The target is an Asp23/Gls24 family envelope stress response protein from Corynebacterium falsenii.

Target sequence: MTNPTRTGADAISAASLVKLVESIPGVAGMEAGVVSTLRAIDARIRRRNGDQRARYGLVIDHEQHLVTVEVSLNHGTRVLTVVEKIQHAIKDALRDALSDAATDYTVLVRVQSMS

Starting minibinder sequence: MSEFEKKIKERADKKLAELQKEDPSASITVEFSEEGGEELVAIEVKRSNGDTFFLGPLSDEDEALEFLDV

Folding the sequences together gives this model.
């Protein structure tokens, strides 16, 4: 019996990653993409979110091995600690879903607001 | 340099020194701009593995300082 050859896109979804990120203490919620007025940062956001359908504020780009995510964090949180947990959780989920082939994913997190 | 810019740059330099104890290649980029007479700031933190997070643009000094606080 031959298992079908499937890409990682079929084994993991943005919706599953959103549930994971929302469960992390310090995350207030997920935001849809927002256009920035600063050129350097806006160009980076626009390239990742411009043509993507960021239904939950999270986009998986399997060609570039990149996940972009936009979150609001709770006021008074330790931002760097929470962001590190988000990035590690996403990478672990991708590694589990894609076996060792996904170990090189990069995660970009935009903090939209502190609420 | 304005007081707004001085405060944020000073905090960013201090936070970068803390980050570099664990990740010597980490960087923090602070970009100032102006829109409609209001000064704005955007902050990007990048780790050696390419992982990145950022805030802004915004004009709220306290939010920018909280982003850089531990």
């Amino acid at each position: 019996m031959t298992n079908p050859t499937r890409t990682g896109a079929d084994a993991i979804s943005a919706a599953s990653l959103v549930k994971l990120v929302e469960s992390i203490p310090g995350v207030a919620g997920m935001e849809a993409g927002v256009v920035s007025t600063l050129r350097a940062i806006d160009a980076r956001i626009r390239r990742r979110n411009g043509d993507q359908r960021a239904r939950y504020g999270l986009v998986i780009d399997h060609e570039q091995h990149l996940v972009t995510v936009e979150v609001s964090l709770n006021h008074g949180t330790r931002v760097l600690t929470v962001v590190e947990k988000i990035q590690h959780a996403i990478k672990d989920a991708l590694r589990d879903a894609l076996s060792d082939a996904a170990t090189d994913y990069t995660v970009l997190v935009r903090v939209q607001s502190m609420s | 340099m304005s007081e707004f810019e001085k405060k944020i740059k000073e905090r960013a330099d201090k936070k970068l020194a803390e980050l570099q104890k664990e990740d010597p290649s980490a960087s923090i980029t602070v970009e100032f701009s102006e829109e409609g007479g209001e000064e704005l700031v955007a902050i990007e933190v990048k780790r050696s593995n390419g992982d990145t997070f950022f805030l802004g643009p915004l004009s709220d000094e306290d939010e920018a300082l909280e982003f850089l606080d531990v």

Every structure and binding outcome here is a computed prediction, and nothing was measured.

## Mutant 1

Q: Binder L19, in helix 1, grazes target L80. In helix 2, E66 hydrogen-bonds to target H75 and the G76 backbone and touches M114, while F67 rests on target V79 and V111. Is L19F/E66Y/F67L likely to strengthen binding?

A: No, predicted binding weakens greatly. F19 meets target L80, but Y66 loses the hydrogen bonds and L67 loses target V111, plausibly loosening helix 2.

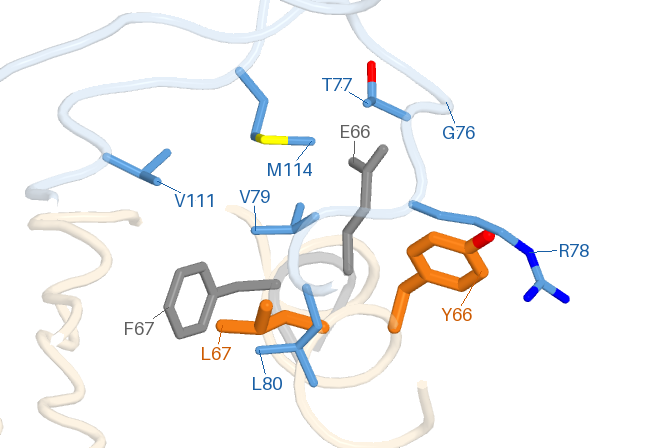
E66Y/F67L near target G76, V79 and V111, with old side chains gray, new ones orange and target residues blue. Here and below, any dashes link polar atoms that lie close in one sampled model; the discussion ignores those that don't recur across predictions.

## Mutant 2

Q: Binder E31 and E35, in strand 1, skim target residues between T37 and I41, and F67 covers target V79 and V111. In which direction does E31D/E35K/F67L push binding?

A: Downward, the prediction says. D31 and K35 make no lasting contact, and L67 trades target V111 for L80. Leucine may fill this patch less well.

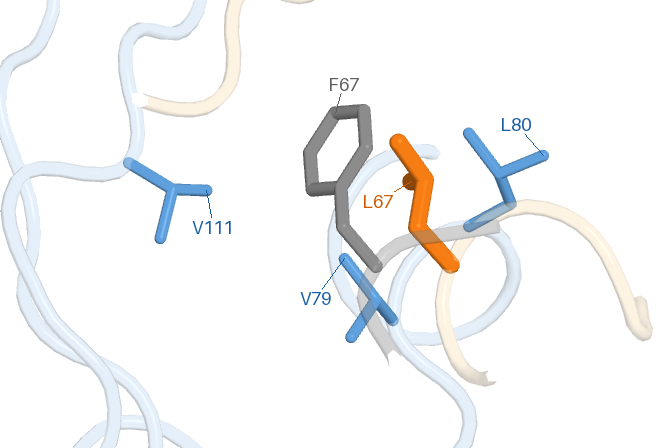
F67L beside target V79, L80 and V111.

## Mutant 3

Q: In binder strand 2, I43 grazes target I41 and E44 forms a salt bridge with target R44; E66 bonds to the target's H75 loop. Which binds more tightly, I43L/E44Q/E66D or the parent sequence?

A: The parent sequence is predicted to. Neutral Q44 touches target L38 and I41 but forfeits the salt bridge, and D66 seems too short to reach the loop.

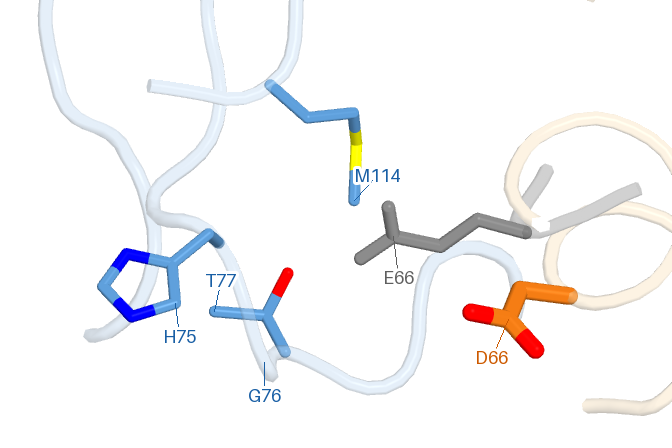
E66D beside target H75, G76 and M114.

## Mutant 4

Q: Binder E44 pairs with target R44, R47 in strand 2 brushes target L80 and E84, and G50 in strand 3 brushes target T106. True or false: E44Y/R47N/G50Q weakens binding.

A: True, and the predicted loss is large. No reliable bound arrangement emerges, so contacts cannot explain it.

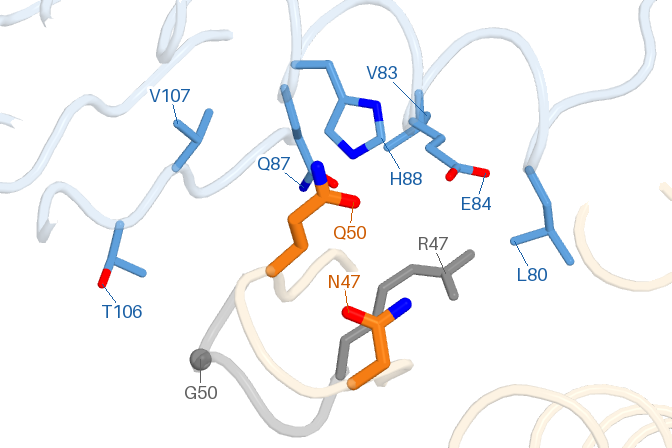
G50Q/R47N laid onto the parent's pose, near target E84, Q87 and T106.

## Mutant 5

Q: Binder I43 lightly touches target I41, and E66 bonds to target H75 and G76. Would I43F/E66S count as affinity-maturing?

A: No, it erodes predicted affinity. Neither new residue holds a contact, the binder shifts, and its E63 stops resting on target M114. Serine is probably too short for the loop.

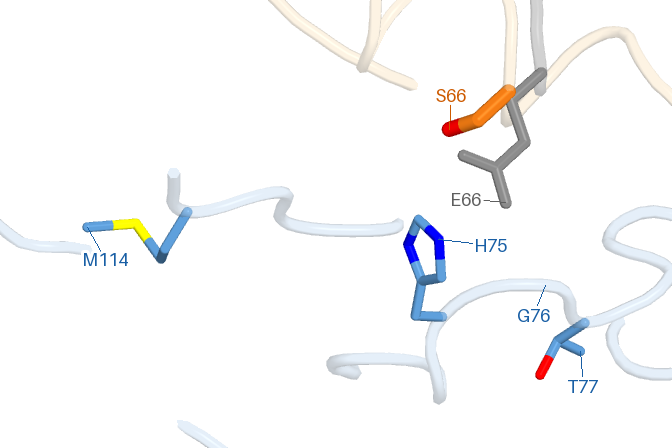
E66S beside target H75, G76 and M114.

## Mutant 6

Q: Binder G56, just past strand 3, hydrogen-bonds through its backbone to target R110, while E66 holds the target's H75 loop. Is G56R/E66S likely to strengthen binding?

A: No, it probably weakens it. R56 engages target Q112 instead, S66 loses the loop bonds, and binder F54 leaves target L108. Either swap could be responsible.

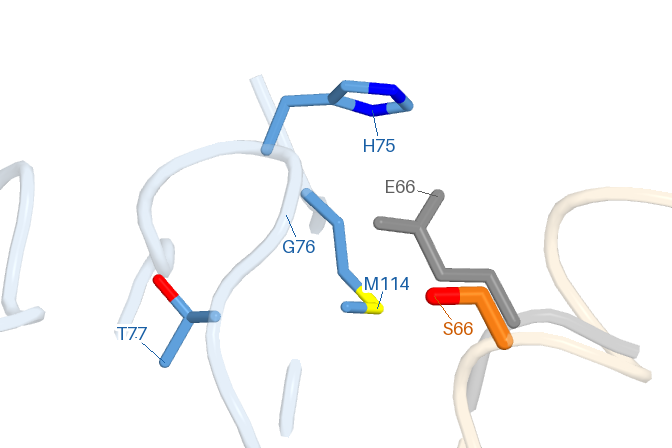
E66S near target H75, T77 and M114.

## Mutant 7

Q: Binder I43 skims target I41, and E66 bonds to target H75 and G76. Which way does I43F/E66Q push binding?

A: Downward, as modelled. F43 adds no firm contact, Q66 only grazes the loop, and binder E63 loses its bond to the target M114 backbone. Helix 2 may be less secure.

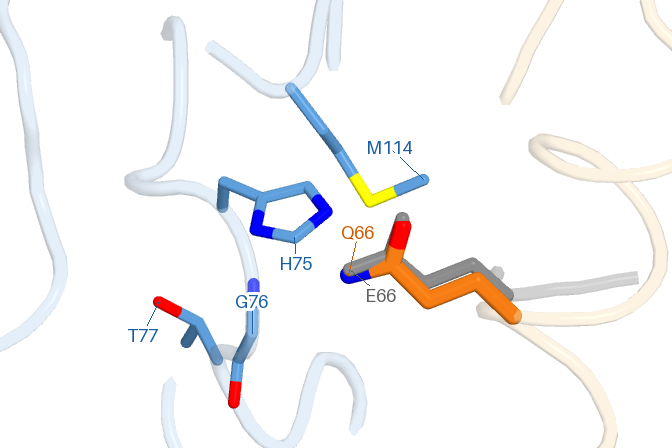
Glutamine replacing binder E66, beside target H75, G76 and M114.

## Mutant 8

Q: Binder R47 brushes target L80 and E84, and E66 bonds to the target's H75 loop. Which binds more tightly, R47M/E66L or the parent sequence?

A: The prediction favors the parent sequence. M47 finds no stable partner, and leucine's side chain cannot hydrogen-bond, which may explain part of the drop.

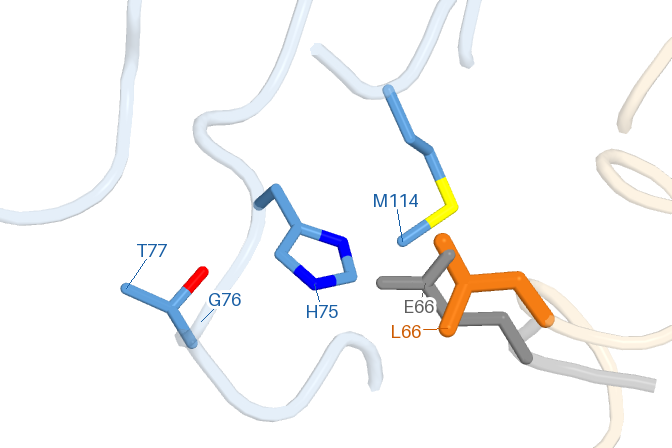
E66L beside target H75, G76 and M114.

## Mutant 9

Q: Binder E44 pairs with target R44, E66 bonds to target H75 and G76, and F67 covers target V79 and V111. True or false: E44D/E66L/F67Y weakens binding.

A: True, predicted binding falls sharply. The binder has no dependable placement; disturbing three contact points together may be too much.

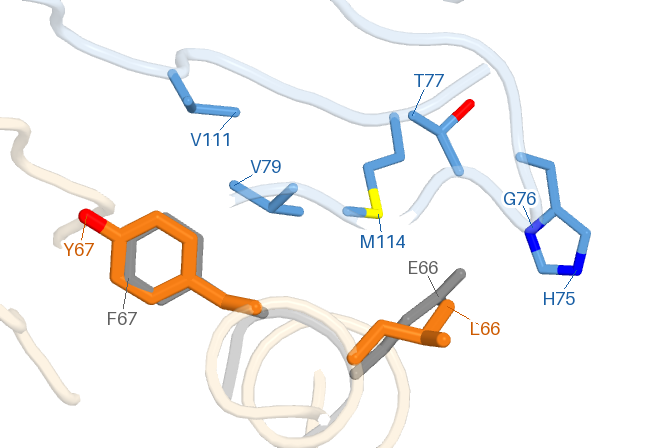
E66L/F67Y with target H75, V79, V111 and M114.

## Mutant 10

Q: Binder N49, in a loop, grazes target K91 and T106, while E63 in helix 2 touches target M114 and bonds to its backbone. Would N49M/E63L mature affinity?

A: No, predicted affinity stays flat. The binder shifts: M49 meets target Q87 and H88, L63 still touches target M114, and binder E31 and S33 engage target R44. Losses, including binder D51's salt bridge to target K91, seem to offset these gains.

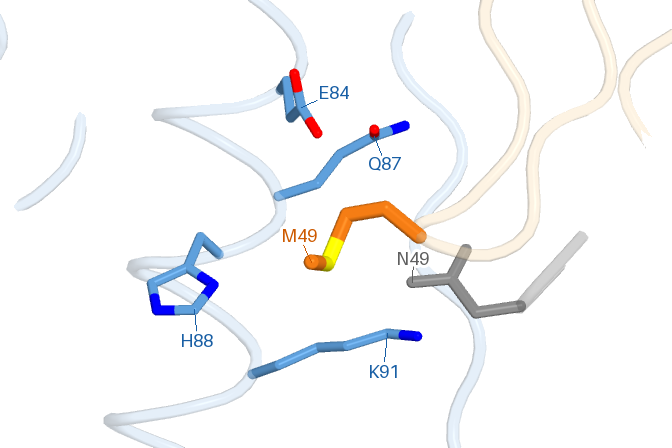
N49M near target Q87, H88 and K91, with the old binder laid onto the new pose.

## Mutant 11

Q: Binder L19 grazes target L80, and the terminal V70 grazes target R78. Is L19Y/V70W likely to strengthen binding?

A: No, it is probably neutral. Y19 settles against target L80 as binder K15 leaves it, perhaps an even trade. W70 remains peripheral.

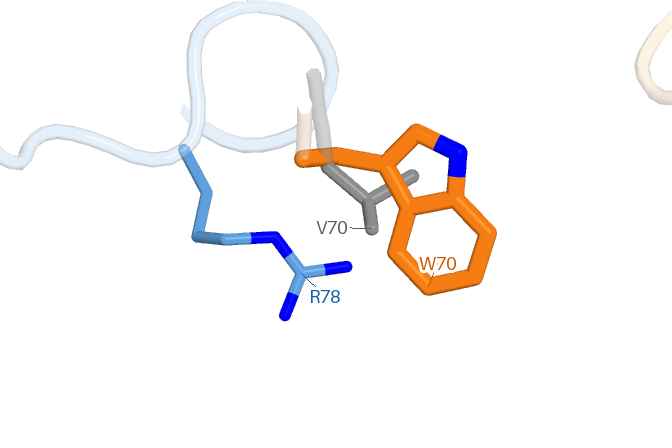
V70W beside target R78.

## Mutant 12

Q: Binder I43 brushes target I41, and E63 touches and bonds to target M114. In which direction does I43Q/E63N push binding?

A: Downward, by prediction. Q43 holds no contact, and N63 only skims target H75 and M114. The shorter, polar asparagine may cover that methionine poorly.

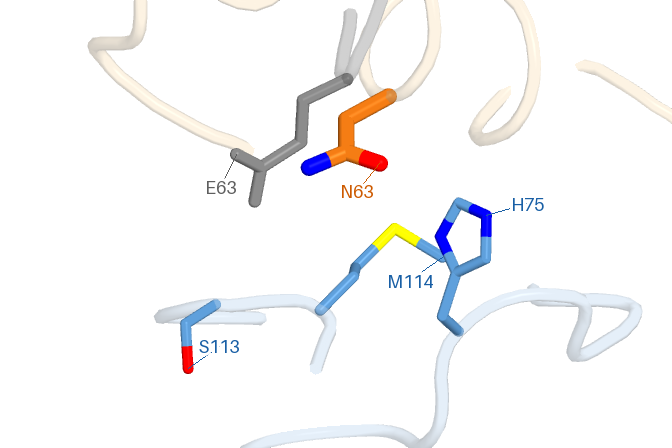
E63N beside target H75, S113 and M114.

## Mutant 13

Q: Binder I43 skims target I41, and E66 bonds to the target's H75 loop. Which binds more tightly, I43V/E66R or the parent sequence?

A: Neither; they look equivalent in the prediction. V43 makes no lasting contact and R66 merely grazes target H75 and M114. The loop bonds thus appear dispensable here, though the contacts do not show why.

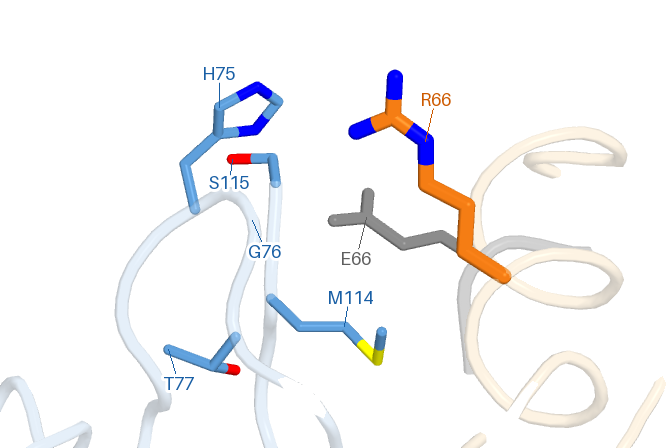
E66R near target H75, M114 and S115.

## Mutant 14

Q: Binder D51, in strand 3, touches target Q87, pairs with K91 and bonds to the V107 backbone; binder E66 holds the target's H75 loop. True or false: D51E/E66Q weakens binding.

A: True, by a wide predicted margin. Q66 keeps the loop bonds and E51 the salt bridge, but binder positions 51 and 52 both lose their bonds to target V107. Glutamate's extra length may disrupt the strand pairing.

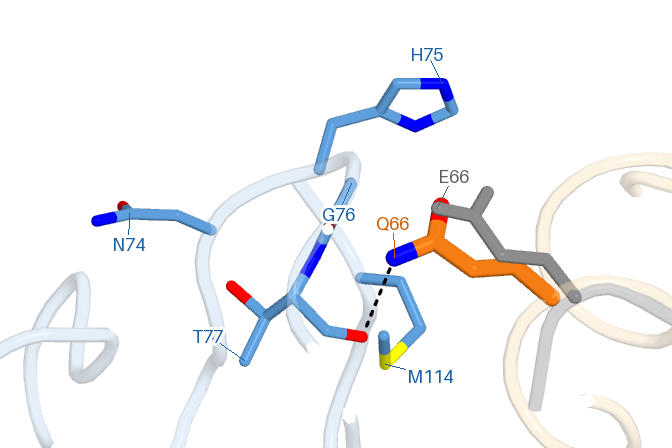
E66Q beside target H75, G76 and T77.

## Mutant 15

Q: Binder V41, in strand 2, grazes target L38, and E66 bonds to target H75 and G76. Would V41I/E66G mature affinity?

A: No, it severely erodes predicted affinity. Neither new residue keeps a target contact. Glycine's flexibility may also destabilize helix 2.

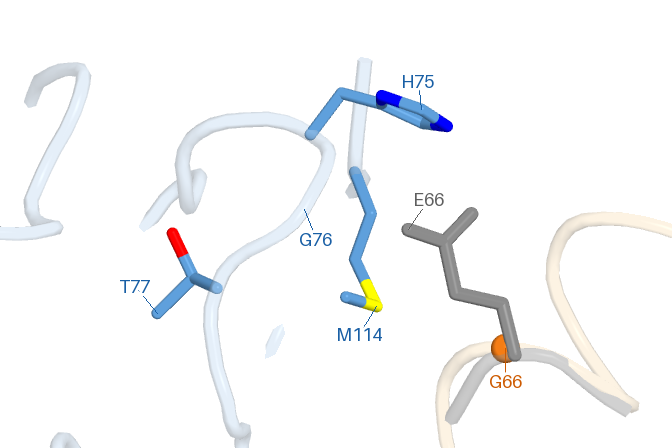
E66G beside target H75, G76 and M114.

## Mutant 16

Q: Binder K15, in helix 1, leans on target L80, and F53 in strand 3 contacts target L80, V83 and V109. Is K15F/F53M likely to strengthen binding?

A: Yes, the predicted gain is large, and this mutant becomes the parent sequence. F15 rests on target L80, while M53 covers target V79, L80 and V83. A nonpolar ring and a flexible methionine plausibly suit this hydrophobic helix face, though their contributions cannot be separated.

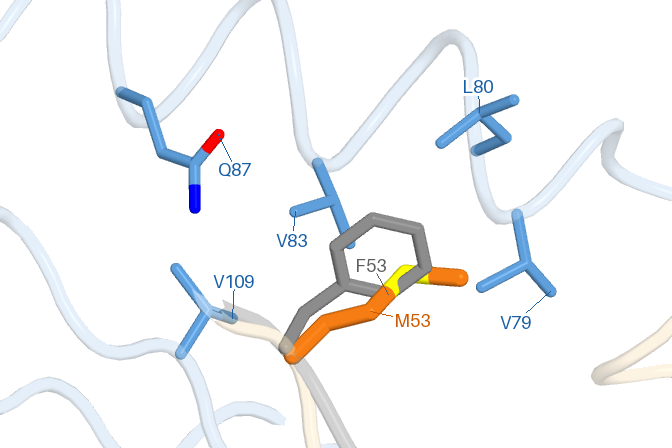
F53M among target V79, L80, V83 and V109.

## Mutant 17

Q: Binder T52, in strand 3, touches target L108 and makes backbone bonds to target Q87, V107 and V109. Binder F67 now contacts target V79, V111 and M114. Which way does T52I/F67M push binding?

A: Nowhere; predicted binding stays put, and the parent sequence stands. I52 preserves every contact, probably because backbone bonds dominate here. M67 trades target V79 for S113.

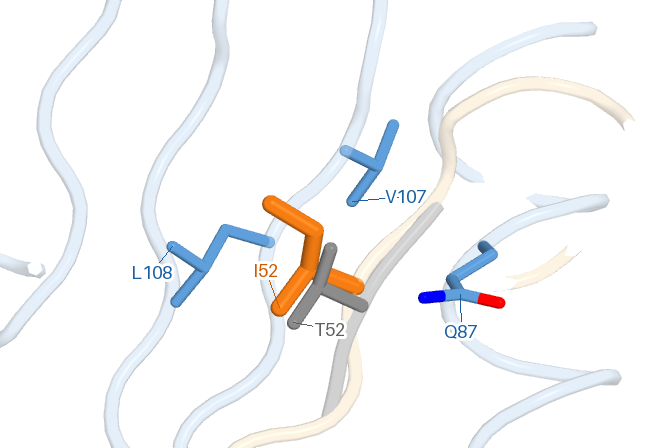
T52I beside target Q87, V107 and L108.

## Mutant 18

Q: Binder R47 now forms a salt bridge with target E84, M53 covers target V79, L80 and V83, and E66 holds the target's H75 loop. Which binds more tightly, R47N/M53Y/E66D or the parent sequence?

A: The parent sequence, as computed. The salt bridge and loop bonds vanish. Y53 adds target V109, but binder F15 leaves target L80, possibly crowded by the new ring.

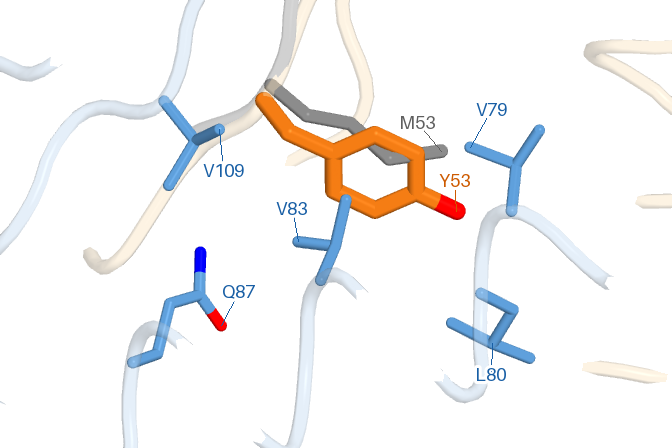
M53Y among target V79, L80, V83 and V109.

## Mutant 19

Q: Binder R47 pairs with target E84, T52 lies along target V107 to V109, and F67 contacts target V79, V111 and M114. True or false: R47Y/T52I/F67M weakens binding.

A: False, predicted binding strengthens, and all three swaps are kept. Y47 lies against target E84 and Q87, while I52 and M67 behave as before. Since T52I/F67M alone is neutral, R47Y likely supplies the gain in this background, its broad ring perhaps outweighing an exposed salt bridge.

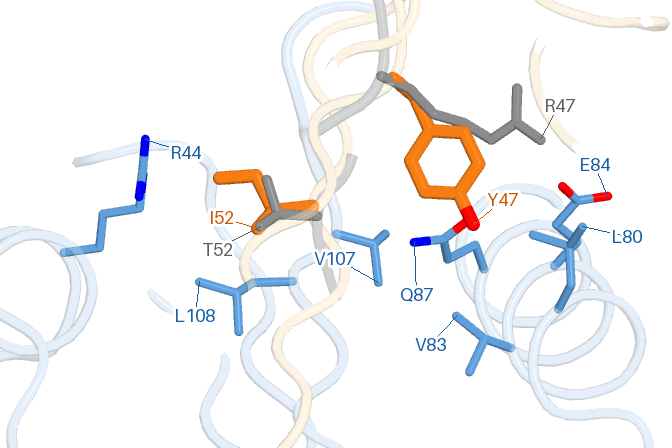
T52I/R47Y near target E84, Q87, V107 and L108.

## What the target wants

The best design carries K15F/R47Y/T52I/F53M/F67M and is predicted to bind far better than the start.

Final sequence: MSEFEKKIKERADKFLAELQKEDPSASITVEFSEEGGEELVAIEVKYSNGDIMFLGPLSDEDEALEMLDV

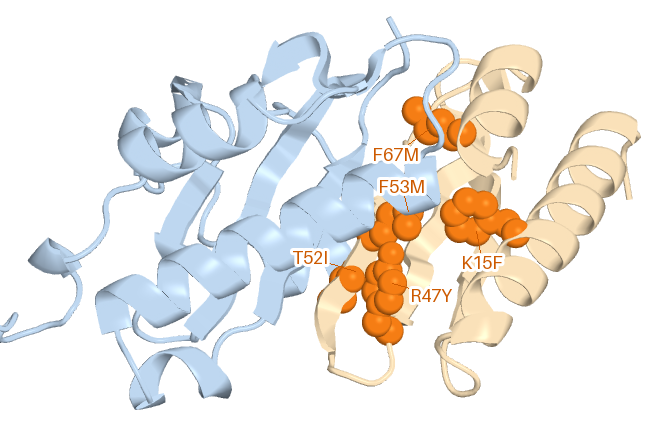
The final complex, with the target pale blue, the binder pale orange and changed side chains as orange spheres.

The predictions favor backbone pairing of binder residues 52 to 56 with target V107 to V111. Beside it, the short, acidic D51 reaches target K91 and V107, aromatic F54 covers target I41 and R110, and position 52 accepts threonine or isoleucine.

On the target helix, the predictions favor nonpolar cover for L80 and V83, supplied by binder F15 and M53 together, and a tyrosine at binder position 47 across target E84 and Q87. In binder helix 2, phenylalanine or methionine at 67 covers target V111, E63 holds target M114, and E66 bonds to target H75 and G76.

Glutamate is the safest choice at binder position 66, since every mutant replacing it is predicted to bind more weakly except I43V/E66R. The predictions also argue against lengthening binder D51, putting leucine at 67 or replacing E44, although each of these swaps appears only alongside others.